The chemical problem at this site was how to cover a largely helical surface where small alanine and threonine side chains lay among charges of both signs. Burying such a surface generally means replacing the water around those charges with suitable partners. The target was an HMA domain-containing protein from a Planctomycetota bacterium, and the binder was an antibody Fv.

Target sequence: MLRYAVSNLGPETSQGNQEKLLAALRTVEGIKDISLTPAQKEITFNINGPEPKVKVLHAACATAGFTLGNRM

Starting binder: VH: EVQLVQSGAEVKKPGESLKISCKGSGYTFTDFPIGWVRQMPGKGLEWMGFINPQNSETNYAPSFQGQVTISADKSISTAYLQWSSLKASDTAMYYCARQLALVQLYVLLSWGQGTLVTVSS VL: DIQMTQSPSSLSASVGDRVTITCRASQSISSNLAWYQQKPGKAPKLLIYARGQRYSGVPSRFSGSGSGTDFTLTISSLQPEDFATYYCQQSRTLPLTFGQGTKVEIK

Backbone model:
């Protein structure tokens, strides 16, 4: 299981904006079981193929208006 | 629960104007565009366009540009589809949908129940 | 505009059958394809987006595959409630375009 910070994800993030982030991340090849934890300002997922590059994950988050941070 | 509730069925004559509505609830209305889809009797689905309620920006399919007006009133979480002069060929079911509009990811997530518009002389 | 062509236009199958529906795009749409189910007299429902991602509440018997121009919706074990018309939709560029539909009838 991989874990990344998302700096502008938080308890105040609307359900709609969380739905956008989830949908964007679901377009990324090689990951599954995506979970958003706004209280911790993090995302988690499992690998089911080649591990995606950080640049790809960052771009997916950005399409939904979110900024990927450091791997935890 | 996300809901889109559309206005009731309409029976009109050619040349009349019409404005139908789509009210969203159970989500933050300005987070998603509202799209409109036409389904002519016995036919498939046709995307007509969308409006982003946050800034009132619209995008129309080419065949519907200039044929209808899509608008919204975000203060009452409502989108509208409007004709200035109906034709018999406008007879169809019209759906609104909460639309995802991210770069290269355009999906119709939640749909209203539809508004049947019948235009006959 | 990107044209979407579904096949077959209709099919009949028995409860428990594996059903496949294909969708072809007139140009590459990568993995940006959605599938909708519409029952008679009802609004369409989103089943799958991004080729193979099931929307919330969609049973696991529905799956999607393909990429580029050729895509498939599979129902692994057809149920009585799956009697419906299915539409593909390219979700990559505006204007959004749908396939013409595939009607699935229960024998």
């Amino acid at each position: 299981m991989l874990r990344y910070a998302v700096s502008n994800l938080g308890p105040e993030t609307s359900q709609g904006n969380q739905e956008k982030l989830l949908a964007a991340l679901r377009t990324v090849e090689g990951i599954k079981d995506i979970s958003l934890t706004p209280a911790q300002k993090e995302i988690t997922f499992n690998i089911n193929g080649p591990e995606p590059k950080v640049k790809v994950l960052h771009a997916a988050c950005a399409t939904a208006g979110f900024t990927l941070g450091n791997r935890m | 629960e996300v809901q889109l509730v559309q206005s009731g069925a309409e029976v009109k004559k050619p040349g009349e104007s019409l404005k139908i509505s789509c009210k969203g609830s159970g989500y933050t209305f300005t987070d998603f565009p509202i799209g409109w889809v036409r389904q002519m009797p016995g036919k498939g689905l046709e995307w007509m366009g969308f409006i982003n309620p946050q800034n009132s920006e619209t995008n129309y399919a080419p065949s519907f540009q200039g044929q209808v007006t899509i608008s919204a009133d975000k203060s009452i979480s409502t989108a509208y589809l409007q004709w200035s002069s109906l034709k018999a060929s406008d007879t169809a079911m019209y759906y609104c949908a909460r639309q995802l509009a991210l770069v290269q990811l355009y999906v119709l997530l939640s749909w209203g129940q539809g508004t049947l518009v019948t235009v006959s002389s | 505009d990107i044209q979407m062509t579904q096949s077959p236009s209709s099919l009949s199958a028995s409860v428990g059958d594996r059903v496949t529906i294909t969708c072809r795009a007139s140009q590459s749409i990568s993995s940006n394809l959605a599938w909708y189910q519409q029952k008679p007299g009802k609004a369409p429902k989103l089943l799958i987006y991004a080729r193979g991602q099931r929307y919330s509440g969609v049973p696991s018997r529905f799956s999607g595959s393909g990429s580029g121009t050729d895509f498939t919706l599979t129902i692994s074990s057809l149920q009585p409630e799956d009697f419906a018309t299915y539409y593909c939709q390219q979700s990559r560029t505006l204007p959004l375009t749908f396939g013409q539909g595939t009607k699935v009838e229960i024998k």

All structures and changes in binding were computed, and none was checked by experiment. H: and L: mark the binder's heavy and light chains, numbered sequentially rather than by an antibody scheme, and unprefixed residues are the target's. At each step, a script mutated the best design so far, the incumbent.

## Step 1: H:Gln104 and L:Gly52

The run began with histidine in place of H:Gln104 and lysine in place of L:Gly52, neither of which had steadily touched the target. The variant's predicted grip was tighter than before, and it became the incumbent.

L:Lys52 formed a salt bridge with Glu29, while H:His104 found no lasting partner. Elsewhere, L:Tyr49 gained packing against Arg26, and H:Leu100 lost its packing against Lys20. The new charge pair plausibly helped, but the mutations were not tested separately.

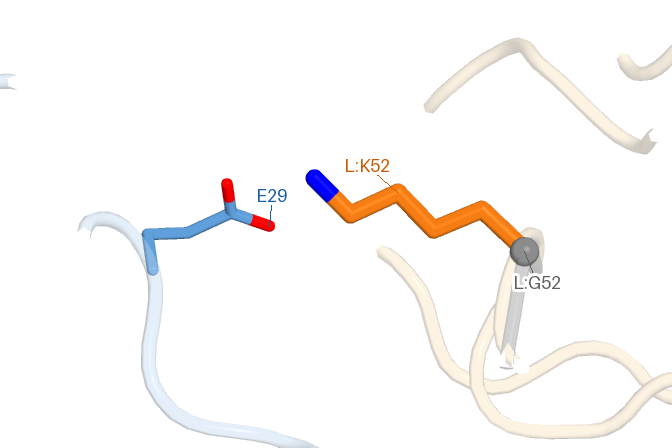
Lysine in place of L:Gly52 is shown near Glu29, with the old residue gray, the new one orange and the target blue. In every panel, a dashed line is a polar contact in that particular model; only those that persist from model to model count as bonds in the text.

## Step 2: H:Phe32

The binder was altered by methionine in place of H:Phe32, whose ring lay against Gly16, Glu19 and Lys20. Its modelled grip was greatly loosened, and the incumbent stayed.

No reliable bound structure emerged. Glycine leaves a helix's backbone exposed, and a flat ring probably covered that patch better than a flexible chain could.

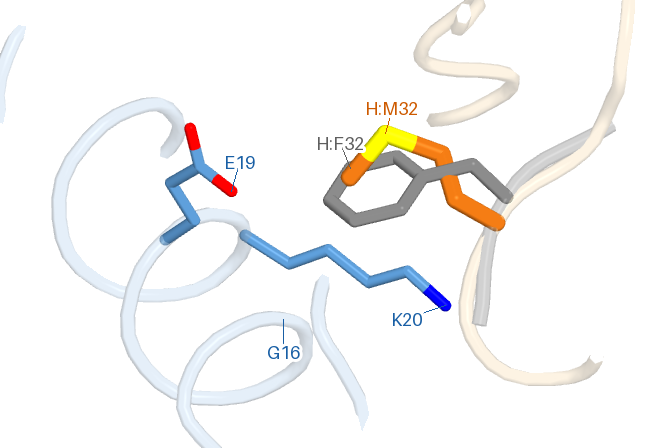
Methionine in place of H:Phe32 is shown with Gly16, Glu19 and Lys20.

## Step 3: L:Ser31

Next came aspartate in place of L:Ser31, which grazed Glu29. Relative to the incumbent, predicted affinity was sharply lowered, and the mutation was dropped.

The variant could not be placed with confidence. Repulsion between the new carboxylate and Glu29 was a likely cause.

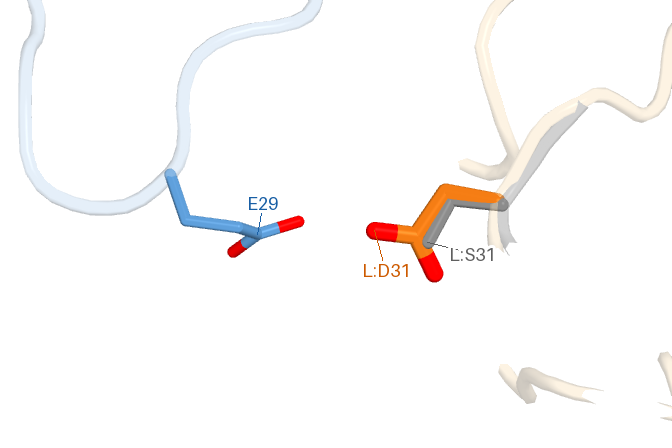
Aspartate in place of L:Ser31 is overlaid on the earlier pose beside Glu29.

## Step 4: H:Phe32

This step put arginine in place of H:Phe32, the ring covering Gly16, Glu19 and Lys20. The variant's computed grip was far looser than before, so phenylalanine stayed.

Its binding geometry was uncertain. Arginine might have paired with Glu19, but losing the ring and bringing a positive charge near Lys20 presumably cost more.

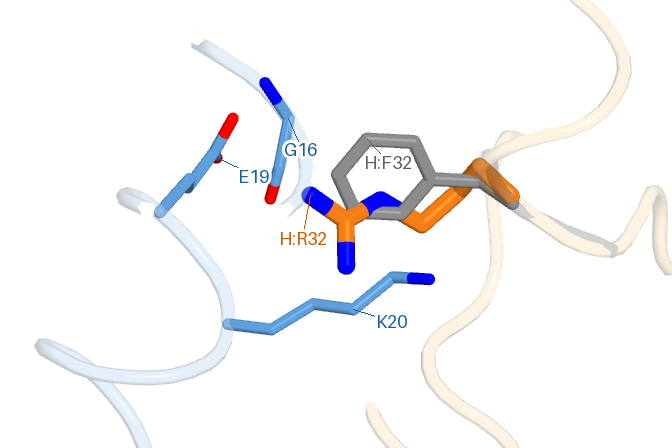
Arginine in place of H:Phe32 is overlaid on the earlier pose with Gly16, Glu19 and Lys20.

## Step 5: L:Tyr49, L:Arg51 and L:Arg54

The binder received asparagine in place of L:Tyr49, tyrosine in place of L:Arg51 and asparagine in place of L:Arg54. The framework residue L:Tyr49 had rested on Ala23 and Arg26, hydrogen-bonding to the latter. In CDR-L2, L:Arg51 had formed a salt bridge with Glu29, and L:Arg54 had brushed Arg26. The predicted grip was loosened, and the set was discarded.

L:Asn49 only skimmed Arg26, L:Tyr51 just reached Thr27, and L:Asn54 had no steady partner. L:Lys52 also lost its bridge to Glu29. Reduced packing and lost charge pairing probably both contributed.

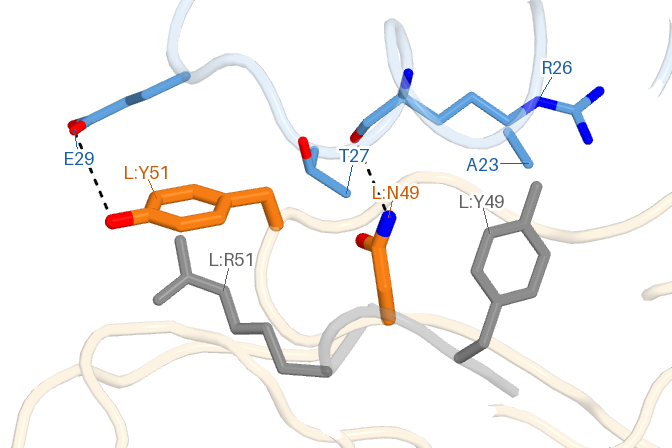
Asparagine in place of L:Tyr49 and tyrosine in place of L:Arg51 are shown with Ala23, Arg26, Thr27 and Glu29.

## Step 6: H:Thr28, L:Thr93 and L:Leu96

Here the mutations were isoleucine in place of H:Thr28, valine in place of L:Thr93 and isoleucine in place of L:Leu96, all at positions without steady target contact. Computed affinity was raised over the incumbent's, and all three were carried forward.

H:Ile28 lightly touched Ser14, while the two CDR-L3 residues still made no lasting contact. So slight a touch hardly explained the gain.

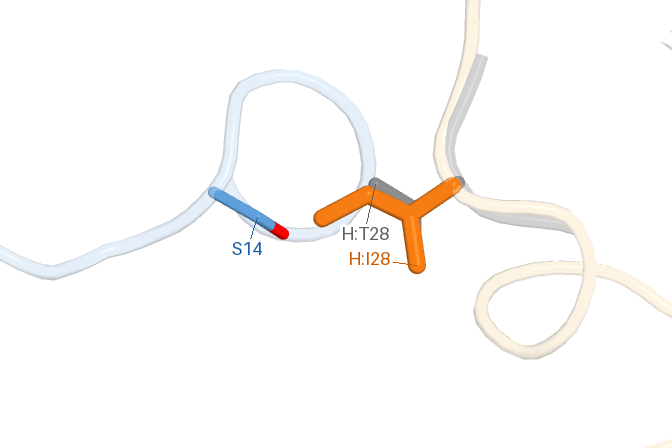
Isoleucine in place of H:Thr28 is shown with Ser14.

## Step 7: L:Ala50 and L:Arg51

This variant had leucine in place of L:Ala50, which sat against Thr27, and lysine in place of L:Arg51, which paired with Glu29. Its expected grip was much looser than before, and the incumbent stood.

No dependable pose was found. Leucine may have crowded Thr27, or lysine may have lacked arginine's reach and hydrogen-bonding geometry despite keeping the charge.

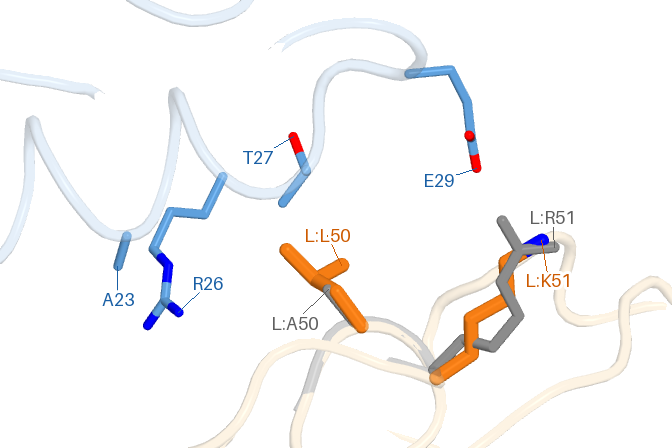
Leucine in place of L:Ala50 and lysine in place of L:Arg51 are overlaid on the earlier pose with Ala23, Arg26, Thr27 and Glu29.

## Step 8: H:Asp31 and H:Leu102

The binder was altered by proline in place of H:Asp31 and phenylalanine in place of H:Leu102. The aspartate had hydrogen-bonded to Ser14 and, through its backbone, to Lys20, while the leucine had nestled against Lys20 and Ala64. The modelled grip was greatly loosened, and neither mutation was kept.

The complex was too uncertain to read. Proline would have removed a polar side chain and constrained CDR-H1, and phenylalanine may have been too bulky near Ala64.

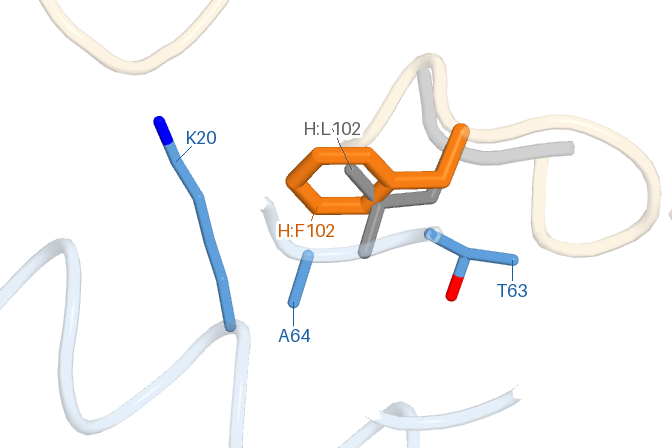
Phenylalanine in place of H:Leu102 is overlaid on the earlier pose with Lys20, Thr63 and Ala64.

## Step 9: H:Asp31, L:Tyr49 and L:Arg54

Next were isoleucine in place of H:Asp31, tryptophan in place of L:Tyr49 and glycine in place of L:Arg54. The aspartate had bonded to Ser14 and Lys20, the tyrosine had engaged Ala23 and Arg26, and the arginine's backbone had bonded to Arg26. Predicted affinity fell far below the incumbent's, and the set was dropped.

H:Ile31 lay against Gly16 and Lys20 and kept the backbone bond, but lost Ser14. L:Trp49 retained the packing and made a backbone hydrogen bond to Arg26, while L:Gly54 made no steady contact. L:Lys52 gained packing against Arg26, but H:Leu102 left Ala64, L:Arg51 lost its salt bridge, and L:Gln53 lost its bond to Arg26's backbone. The added packing apparently could not repay losses across the interface.

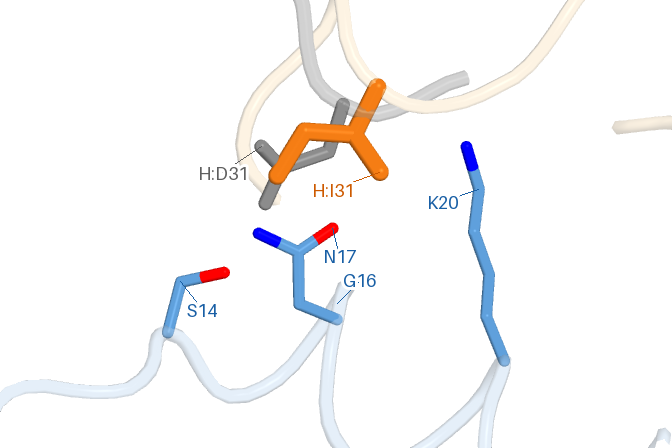
Isoleucine in place of H:Asp31 is shown with Ser14, Gly16, Asn17 and Lys20.

## Step 10: H:Phe32 and H:Leu109

This step put isoleucine in place of H:Phe32, which covered Gly16, Glu19 and Lys20, and tyrosine in place of H:Leu109, which grazed Glu19. The variant's computed grip was far looser, and it was set aside.

It had no trustworthy pose. Losing the ring fitted the earlier results, although the larger residue at H:109 could also have hurt.

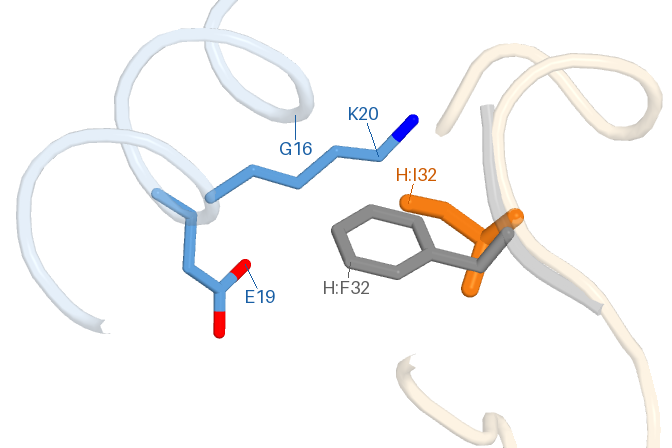
Isoleucine in place of H:Phe32 is overlaid on the earlier pose with Gly16, Glu19 and Lys20.

## Step 11: L:Val93

The binder was altered by threonine in place of L:Val93, a reversion at a position with no steady target contact. Its predicted grip was kept about as it was, and the incumbent retained valine.

Threonine found no partner either, and the result suggested that this position had contributed little in step 6.

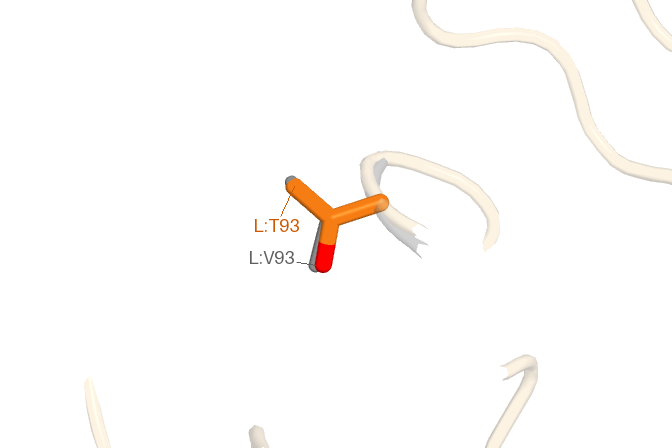
Threonine in place of L:Val93 is shown with no target residue near enough to draw.

## Step 12: H:Val103

Then came proline in place of H:Val103, a CDR-H3 residue without a steady target partner. Relative to the incumbent, modelled affinity was raised, and the proline was carried forward.

H:Pro103 only brushed Thr63. Because proline restricts the backbone, it may have helped by holding the loop in shape for its neighbours H:Leu102 and H:Leu105.

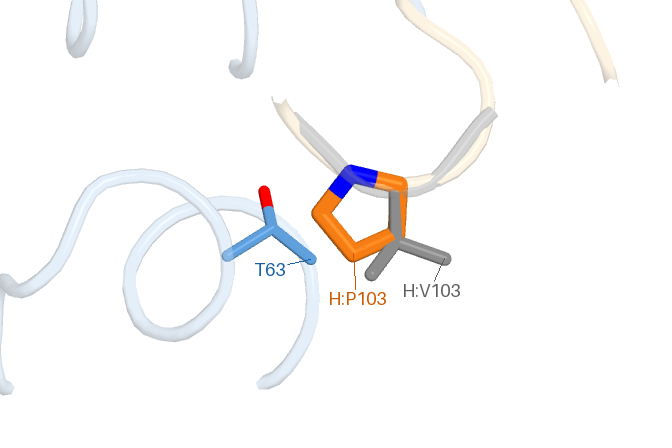
Proline in place of H:Val103 is shown with Thr63.

## Step 13: H:Phe32, H:Leu100 and L:Tyr55

This variant combined isoleucine in place of H:Phe32, methionine in place of H:Leu100 and phenylalanine in place of L:Tyr55. H:Phe32 had covered the Gly16 patch, H:Leu100 had skimmed Lys20 and Ala23, and L:Tyr55 had hydrogen-bonded to Glu19. The expected grip was much looser than before, so nothing was kept.

No contacts could be assigned reliably. Removing both the H:Phe32 ring and the tyrosine hydroxyl probably undermined the interface around Glu19, though their shares were unknown.

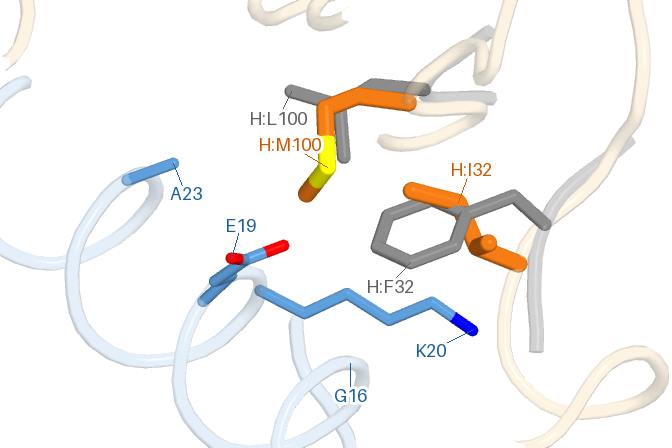
Isoleucine in place of H:Phe32 and methionine in place of H:Leu100 are shown with Gly16, Glu19, Lys20 and Ala23.

## Step 14: H:Ile28

The binder received threonine in place of H:Ile28, which lightly touched Ser14. Its computed grip was greatly loosened by this reversion, and isoleucine stayed.

The variant lacked a convincing pose, although earlier designs had adopted one with threonine here. Isoleucine therefore seemed important in this background, for reasons its marginal contact did not explain.

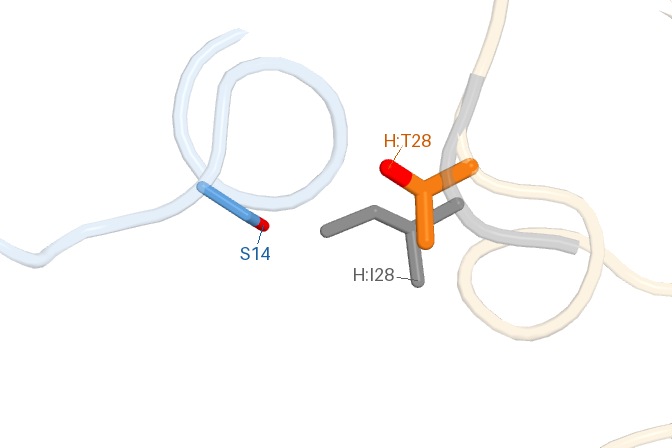
Threonine in place of H:Ile28 is shown with Ser14.

## Step 15: H:Arg98, H:Leu102 and L:Ser31

The mutations were asparagine in place of H:Arg98, glutamate in place of H:Leu102 and phenylalanine in place of L:Ser31. The old residues had, respectively, formed a salt bridge with Glu19, rested on Ala64 and grazed Glu29. Predicted affinity was steeply lowered, and the incumbent remained.

The bound arrangement was unresolved. A lost charge pair, a carboxylate at a nonpolar contact and crowding near Glu29 were all possible causes.

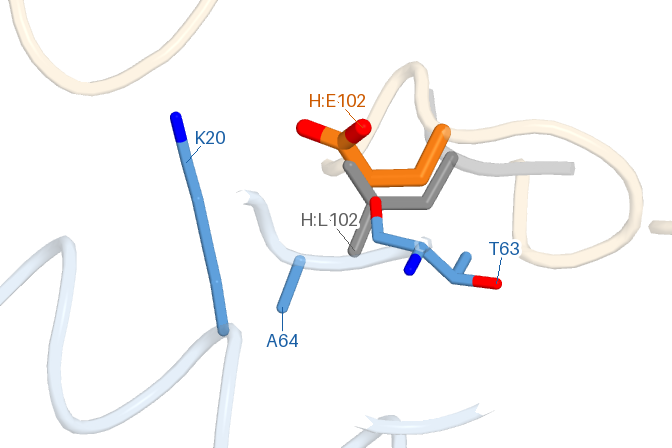
Glutamate in place of H:Leu102 is shown with Lys20, Thr63 and Ala64.

## Step 16: H:Phe32, H:Leu102 and L:Arg54

This step put tyrosine in place of H:Phe32, phenylalanine in place of H:Leu102 and lysine in place of L:Arg54. The originals had, in order, covered the Gly16 patch, contacted Ala64 and made a backbone bond to Arg26. The variant's modelled grip was far looser, and it was discarded.

No credible complex emerged. Even an added hydroxyl may have been unwelcome at H:32, but phenylalanine at H:102, also present in step 8, was equally suspect.

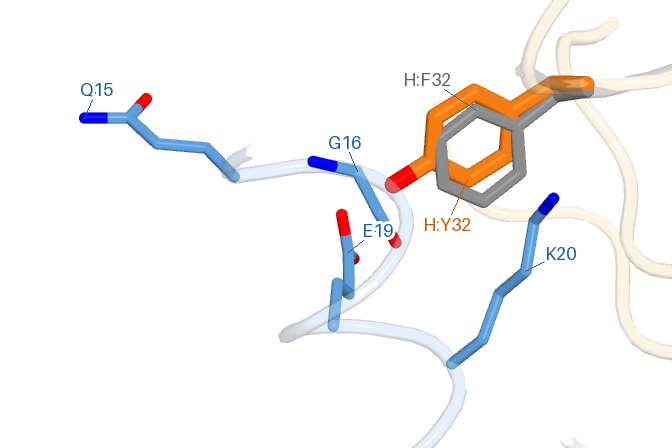
Tyrosine in place of H:Phe32 is overlaid on the earlier pose with Gln15, Gly16, Glu19 and Lys20.

## What the predictions favored

The overall best was the design from step 12, predicted to bind far better than the start and modelled with a confident interface. It carried H:Ile28, H:Pro103, H:His104, L:Lys52, L:Val93 and L:Ile96.

Final binder: VH: EVQLVQSGAEVKKPGESLKISCKGSGYIFTDFPIGWVRQMPGKGLEWMGFINPQNSETNYAPSFQGQVTISADKSISTAYLQWSSLKASDTAMYYCARQLALPHLYVLLSWGQGTLVTVSS VL: DIQMTQSPSSLSASVGDRVTITCRASQSISSNLAWYQQKPGKAPKLLIYARKQRYSGVPSRFSGSGSGTDFTLTISSLQPEDFATYYCQQSRVLPITFGQGTKVEIK

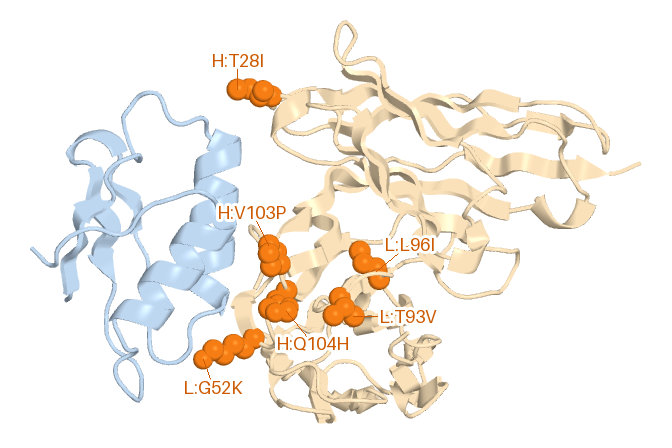
The final complex is shown with the target pale blue, the binder pale orange and the side chains that differ from the start as orange spheres.

The predictions favored phenylalanine at H:32 over the Gly16 patch, with aliphatic side chains on the other small residues: H:Leu102 on Ala64, H:Leu105 on Ala23 and Thr27, and L:Ala50 on Thr27. Around that packing they favored matched polar partners. H:Arg98 and L:Tyr55 met Glu19, H:Asp31 met Ser14 and Lys20, and L:Arg51 met Glu29, while L:Tyr49, L:Gln53 and the L:Arg54 backbone held Arg26. Most of these preferences rested on modelled contacts or combined mutations, and the L:Lys52 salt bridge was absent from the final interface. At the rim, single mutations supported isoleucine at H:28 and proline at H:103 despite their faint contacts.

The predictions argued against methionine or arginine at H:32, an acid at L:31 beside Glu29, and combinations that added bulk at L:50 or H:102 or stripped Glu19 and Glu29 of their partners.